# Side-chain replacements in a nanobody against an Abiotrophia defectiva DNA-binding helix-turn-helix protein

Target sequence: MLKDDHSVGSNIRDIREQLGISKVGLAERIGIHRNAVAKIESGERKLNQKGLKVFARALGVTVQDILAGI

Starting nanobody, numbered sequentially rather than by an antibody scheme: QVQLVESGGGLVQAGGSLRLSCAASGATSSIAIMTWFRQAPGKEREFVAAVLWSSGATTYLPSVKGRFTISRDNAKNTVYLQMSSLKPEDTAVYYCGGAKRLRGRKAEGYDYWGQGTQVTVSS

Structure prediction before any mutation:
């Protein structure tokens, strides 16, 4: 299929892995369950603008980094 | 297209320093991340350091953290790798890689490559 490897979720996963942060670690920084991180990274759950800012802050990056290539 | 040109490699004694440069030209607004890799003879390309384009966030291979610093000069579209406290095991060809989107630390995820610059650290 046409893919979603440009999706917000896959970019979040790629940034997290690039920075050496575990799913559990990211979940702890945000205050959510690791399963919620997994669903967001897979694209099963979508983020609104507020959620993008929360993830960017937790990762130490910008929303622009999360949206790169989209 | 994007062209990447590395420079600054050379021969240096253990404990010494070198500064590598990676000059980017062409459609550079498409770059999301710039990364240094290195490859020793008979080994695979190994991630060294990366800088995310928008935030400037950096990350490092653990064995080089504290000794190497990646940075970007916004005015020159150039990424640097300042290497200090060099060790013989740092000997390798250093490659600059760029990507339109983040693809982790594996070389397969990068869209643009320079031709490499040799760093040799003698004991």
């Amino acid at each position: 299929m046409l893919k979603d490897d440009h999706s917000v979720g896959s970019n979040i996963r790629d940034i997290r892995e690039q920075l050496g942060i575990s799913k559990v670690g990211l979940a702890e920084r945000i205050g959510i369950h690791r399963n919620a991180v997994a669903k967001i990274e897979s694209g099963e759950r979508k983020l609104n603008q507020k959620g993008l800012k929360v993830f960017a802050r937790a990762l130490g990056v910008t929303v622009q980094d999360i949206l790169a290539g989209i | 297209q994007v062209q990447l040109v590395e420079s600054g490699g050379g021969l240096v004694q253990a404990g010494g320093s070198l500064r590598l440069s990676c000059a980017a030209s062409g459609a550079t607004s498409s770059i999301a991340i710039m990364t240094w890799f290195r490859q020793a003879p008979g080994k695979e390309r190994e991630f060294v350091a990366a800088v995310l384009w928008s935030s400037g966030a950096t990350t490092y291979l653990p064995s080089v953290k504290g000794r190497f610093t990646i940075s970007r000069d916004n005015a020159k579209n150039t990424v640097y790798l300042q290497m200090s406290s060099l060790k013989p095991e740092d000997t390798a060809v250093y490659y600059c890689g760029g990507a339109k989107r983040l693809r982790g630390r594996k070389a397969e995820g990068y869209d643009y490559w320079g031709q490499g610059t040799q760093v040799t650290v003698s004991s």

Every structure here, and every verdict on whether binding rose, fell or held steady, came from computation rather than measurement.

## Trial 1: Tyr110Thr

The predicted affinity with Tyr110Thr, in CDR3, roughly equalled that of the starting nanobody. Neither sequence settled into a reliable position on the target, so there were no contacts to compare. The starting design remained the template.

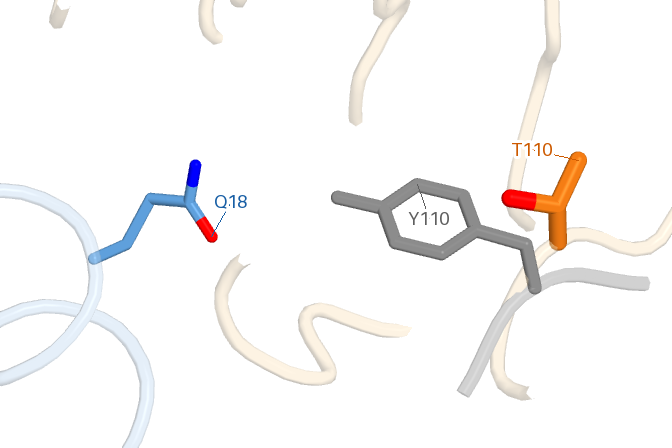
Tyr110Thr near target Gln18, with the old side chain in gray, the new one in orange and target residues in blue. In every panel, a dashed line is a polar contact in that particular model; a bond that most other predictions lack is treated as absent in the text.

## Trial 2: Gly104Arg

With Gly104Arg, also in CDR3, computed binding was essentially unaffected. Adding a long, positively charged side chain left the placement of the binder uncertain, and the replacement was dropped.

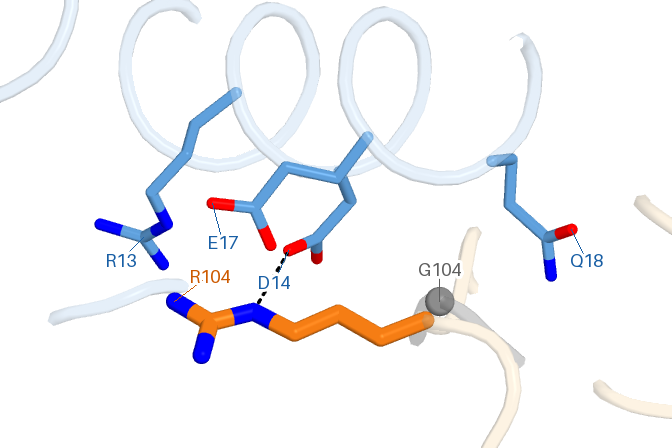
Gly104Arg with target Arg13, Asp14, Glu17 and Gln18.

## Trial 3: Leu52Phe

The Leu52Phe variant was predicted to bind more tightly than the template. A credible complex now appeared, with this CDR2 phenylalanine resting against target Ile15, Gln18, Leu19 and Asp65. Ile15 and Leu19 offer a hydrophobic patch on a helix, which the broad ring probably covered better than leucine could. This variant became the template.

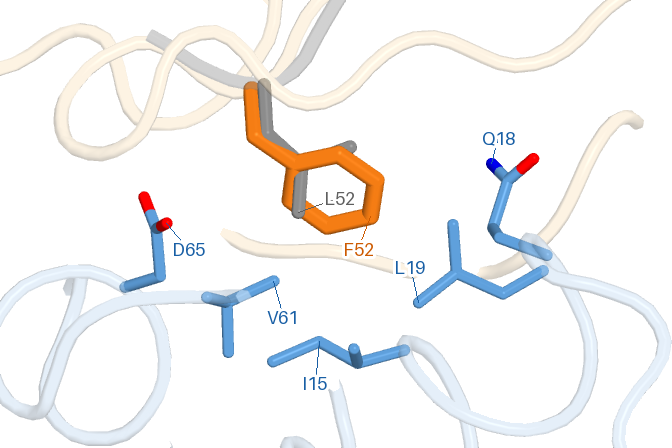
Leu52Phe with target Ile15, Gln18, Leu19, Val61 and Asp65.

## Trial 4: Phe52Arg

Against the template, Phe52Arg lost heavily on predicted affinity. The ring's packing around target Ile15 and Leu19 gave way to an uncertain binding mode. Arginine could in principle pair with target Asp65, but burying a charge against those hydrophobic residues was likely too costly. Phe52 stayed.

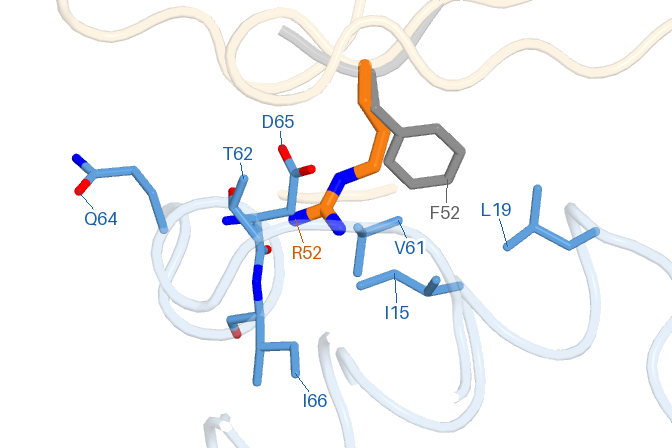
Phe52Arg laid onto the earlier design's pose, with target residues including Ile15, Leu19, Val61 and Asp65.

## Trial 5: Ser54Lys

The Ser54Lys variant engaged the target less strongly in the model than the template did. In CDR2, Ser54 had hydrogen-bonded to target Thr62, leaned on Gln64 and used its backbone to bond to Asp65. With lysine, no dependable arrangement emerged. A long side chain probably could not reproduce those short-range interactions, and serine was kept.

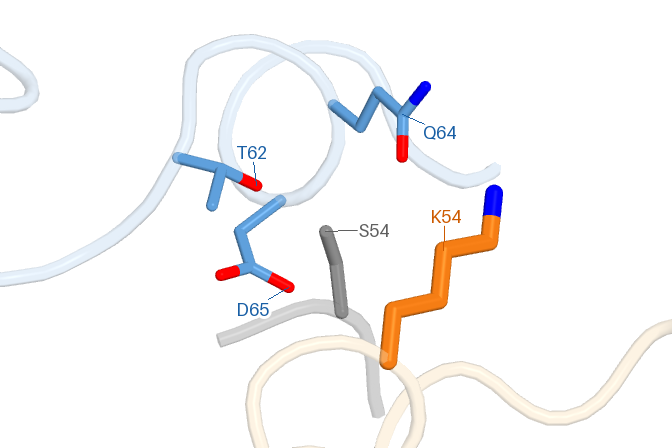
Ser54Lys with target Thr62, Gln64 and Asp65.

## Trial 6: Leu102Phe

All told, Leu102Phe was expected to bind about as well as the template. The CDR3 leucine had packed against target Ile15, and phenylalanine reached Asp65 as well. Binder Thr59 also picked up target Leu19, while binder Tyr110 hydrogen-bonded to target Gln18. The extra contacts brought no clear benefit, so the template stood.

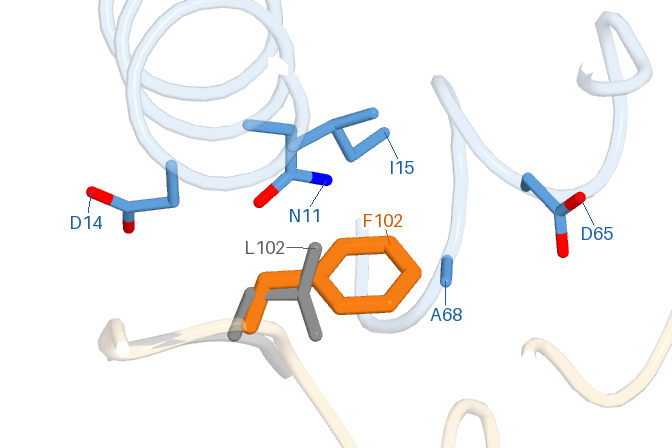
Leu102Phe with target Asn11, Asp14, Ile15, Asp65 and Ala68.

## Trial 7: Phe52His

The affinity computed for Phe52His trailed that of the template. Whereas phenylalanine had covered target Ile15 and Leu19, histidine left the complex poorly defined. Its ring is smaller and more polar, which suggests that the patch needed hydrophobic surface as well as a flat shape. Phe52 was retained.

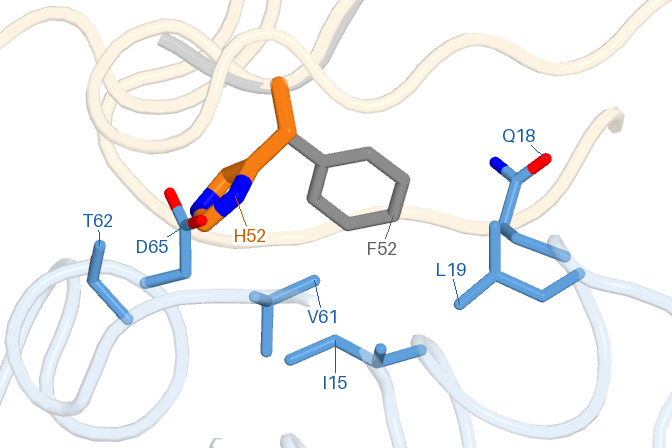
Phe52His laid onto the earlier design's pose, with target residues including Ile15, Gln18, Leu19 and Asp65.

## Trial 8: Arg105His

Predicted binding hardly changed with Arg105His. The CDR3 arginine had hydrogen-bonded to both the backbone and side chain of target Gln18, whereas histidine simply lay against that residue. Those bonds apparently added little beyond what packing could supply. The template kept its arginine.

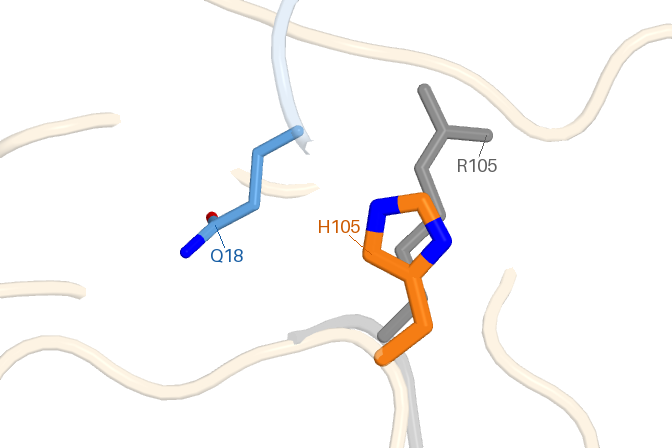
Arg105His beside target Gln18.

## Trial 9: Gly109Tyr

The complex with Gly109Tyr was predicted to be much tighter than the template's. The contacts did not explain this: neither residue at this CDR3 position consistently touched the target, and binder Arg101 even lost its packing against target Gly69. Replacing a flexible glycine may have steadied the loop, though that is conjecture. This variant became the template, carrying Phe52 and Tyr109.

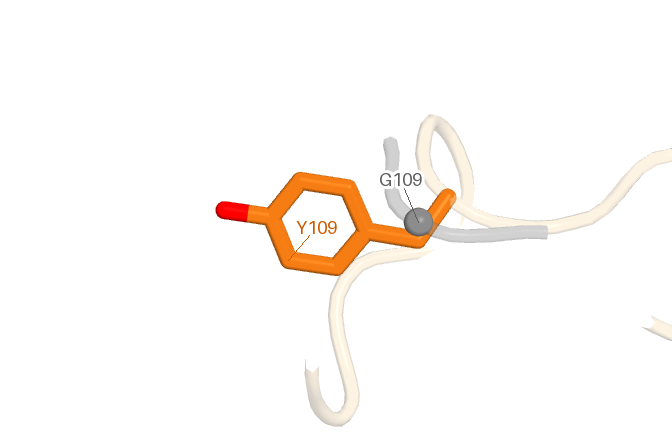
Gly109Tyr, with no target residue close enough to be drawn.

## Trial 10: Ala57Phe

Ala57Phe fell far behind the template on computed affinity. The CDR2 alanine had only grazed the target loop at Gly60 and Val61, and with phenylalanine the binder had no reliable placement. That light contact probably marked a gap too narrow for a ring. Alanine stayed.

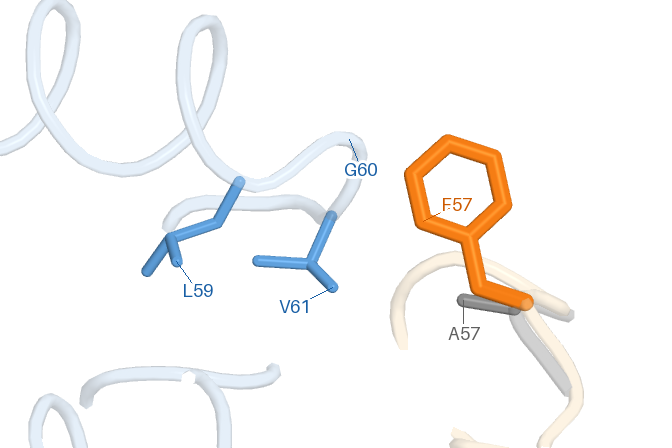
Ala57Phe laid onto the earlier design's pose, with target Leu59, Gly60 and Val61.

## Trial 11: Ala32Tyr

The Ala32Tyr variant was modelled as engaging the target far less strongly than the template did. The CDR1 alanine had brushed target Asp65 and Ala68, while tyrosine hydrogen-bonded to the Asp65 backbone and packed against Ala68. Binder Ile33, Thr59 and Leu102 gained contacts with target Gln18, Leu19 and Asp14, respectively.

However, binder Ser54 lost its hold on target Thr62, Gln64 and Asp65. The bulky ring seems to have shifted the binder, trading valuable interactions for lesser ones. The replacement was discarded.

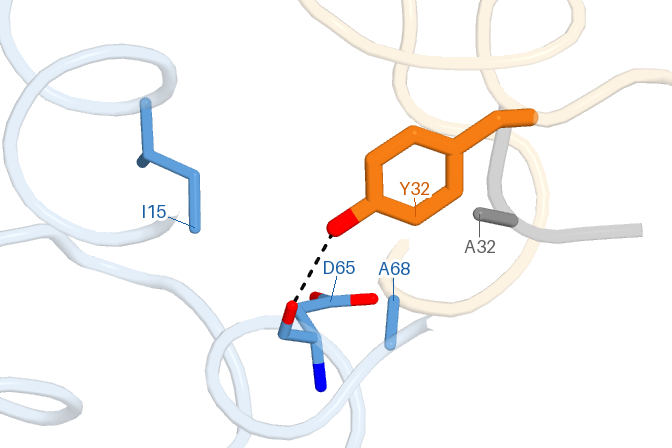
Ala32Tyr with target Ile15, Asp65 and Ala68.

## Trial 12: Ser55Phe

Overall, Ser55Phe was predicted to bind much more weakly than the template. Ser55, in CDR2, had nestled against target Val61 and hydrogen-bonded to Asp65 through both backbone and side chain. With phenylalanine, the binding mode became uncertain. The ring lacked the hydroxyl and probably crowded the backbone bond too, so serine remained.

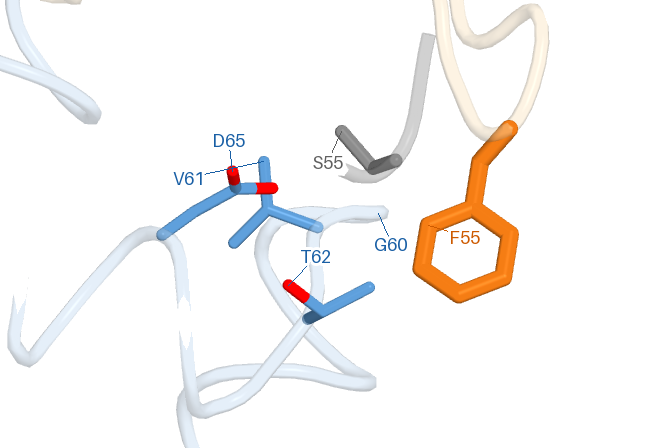
Ser55Phe with target Gly60, Val61, Thr62 and Asp65.

## Trial 13: Ser54Arg

The expected affinity of Ser54Arg was far below the template's. Arginine formed a salt bridge with target Asp65 and both bonded to and packed against Gln64, while the backbone of binder Gly104 gained a hydrogen bond to target Gln18. Gone, though, were serine's bond to target Thr62 and its backbone bond to Asp65. Taken with the lysine result, this suggests that a close fit mattered more here than complementary charge. The template was unchanged.

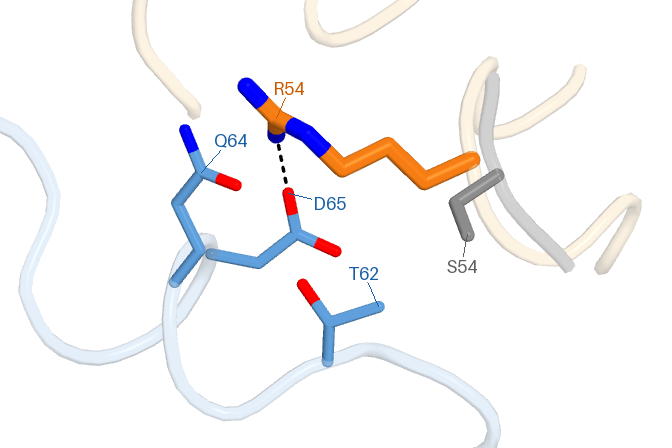
Ser54Arg with target Thr62, Gln64 and Asp65, the old binder laid onto the new pose.

## Trial 14: Gly104Arg

Tried on the template containing Phe52 and Tyr109, Gly104Arg made predicted binding suffer badly. Glycine had skimmed target Gln18, and arginine only skimmed Asp14, Glu17 and Gln18, forming no salt bridge with either acid. Binder Phe52 and Thr59 gained packing on target Asp65 and Leu19, respectively, so the contacts did not account for the drop.

The same replacement had been neutral in the starting design, perhaps because there was no settled interface to disturb. Glycine was kept.

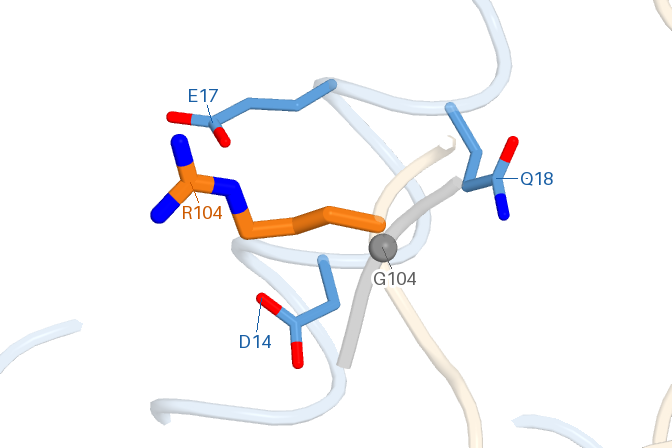
Gly104Arg with target Asp14, Glu17 and Gln18.

## Trial 15: Gly104Val

The Gly104Val complex was computed to be far weaker than the template's. Glycine's faint contact with target Gln18 gave way to an unresolved binding mode. Since two very different side chains fared poorly on this template, the bound loop may have needed glycine's small size or backbone freedom. The template stood.

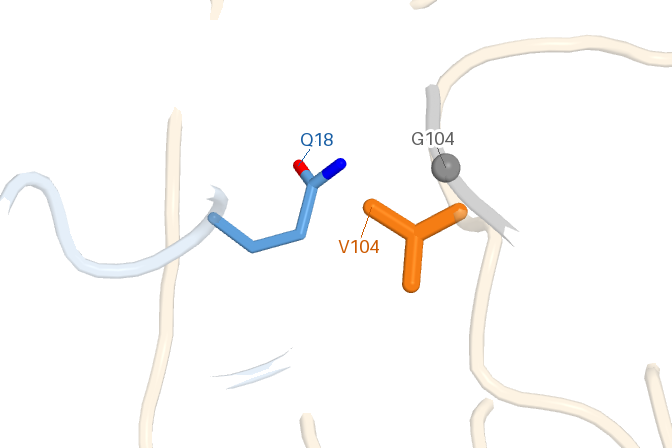
Gly104Val beside target Gln18.

## Trial 16: Leu102Ile

Against the template, Leu102Ile won on predicted affinity. Isoleucine kept leucine's packing on target Ile15 and added Asp65. Binder Phe52 gained contact with target Val61 and Asp65, and binder Arg101 hydrogen-bonded to target Ser10.

Phenylalanine at position 102 had touched the same target residues on an earlier template without benefit. Shape may therefore have been the difference, with isoleucine's branch near the backbone helping its neighbours settle. The replacement was carried forward.

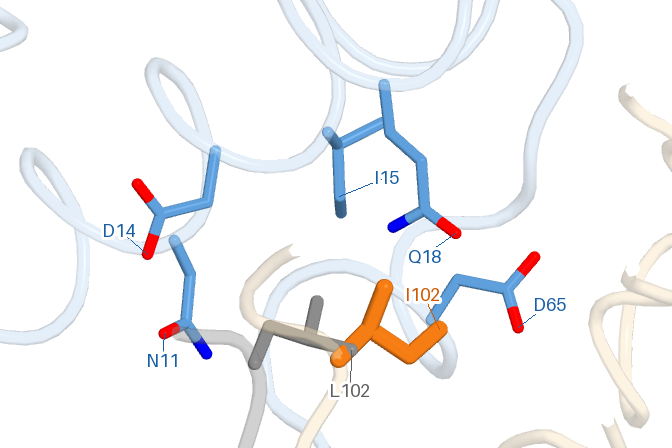
Leu102Ile with target Asn11, Asp14, Ile15, Gln18 and Asp65.

## The resulting design and what the target favors

The best design combined Leu52Phe, Gly109Tyr and Leu102Ile. It was predicted to bind far better than the starting nanobody, although its modelled interface was only moderately certain.

Final sequence: QVQLVESGGGLVQAGGSLRLSCAASGATSSIAIMTWFRQAPGKEREFVAAVFWSSGATTYLPSVKGRFTISRDNAKNTVYLQMSSLKPEDTAVYYCGGAKRIRGRKAEYYDYWGQGTQVTVSS

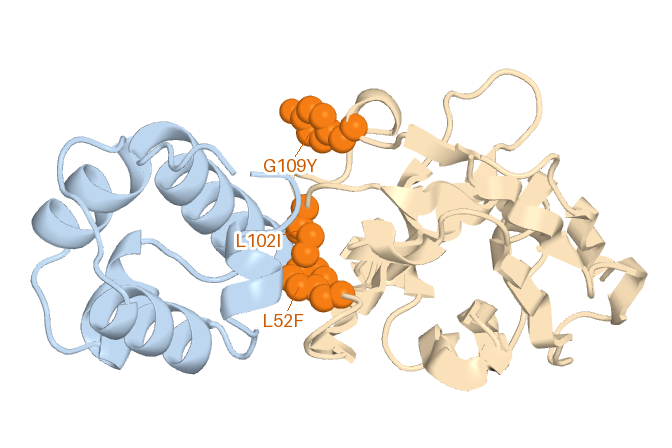
The whole final complex, with the target in pale blue, the binder in pale orange and side chains that differ from the start as orange spheres.

The predictions favor a hydrophobic center: phenylalanine at binder position 52, covering target Ile15, Leu19, Val61 and Asp65, and isoleucine at 102, against Ile15 and Asp65. Beside it they favor small hydroxyl side chains, with binder Ser54 and Ser55 supplying hydrogen bonds across target Thr62, Gln64 and Asp65.

Polar residues complete the modelled interface. Binder Arg101 bonds to target Ser10 and Asn11, and binder Thr59 and Arg105 bond to the backbone of target Gln18. Positions 59 and 101 were never varied, and 105 tolerated histidine. Tyrosine is favored at binder position 109 despite making no steady contact.

The predictions argue against polar or charged residues at binder position 52, long basic ones at 54, aromatic rings at 32, 55 and 57, and replacing Gly104. On this target, they favor preserving the close fit of the CDR2 serines over reaching for an extra contact or salt bridge.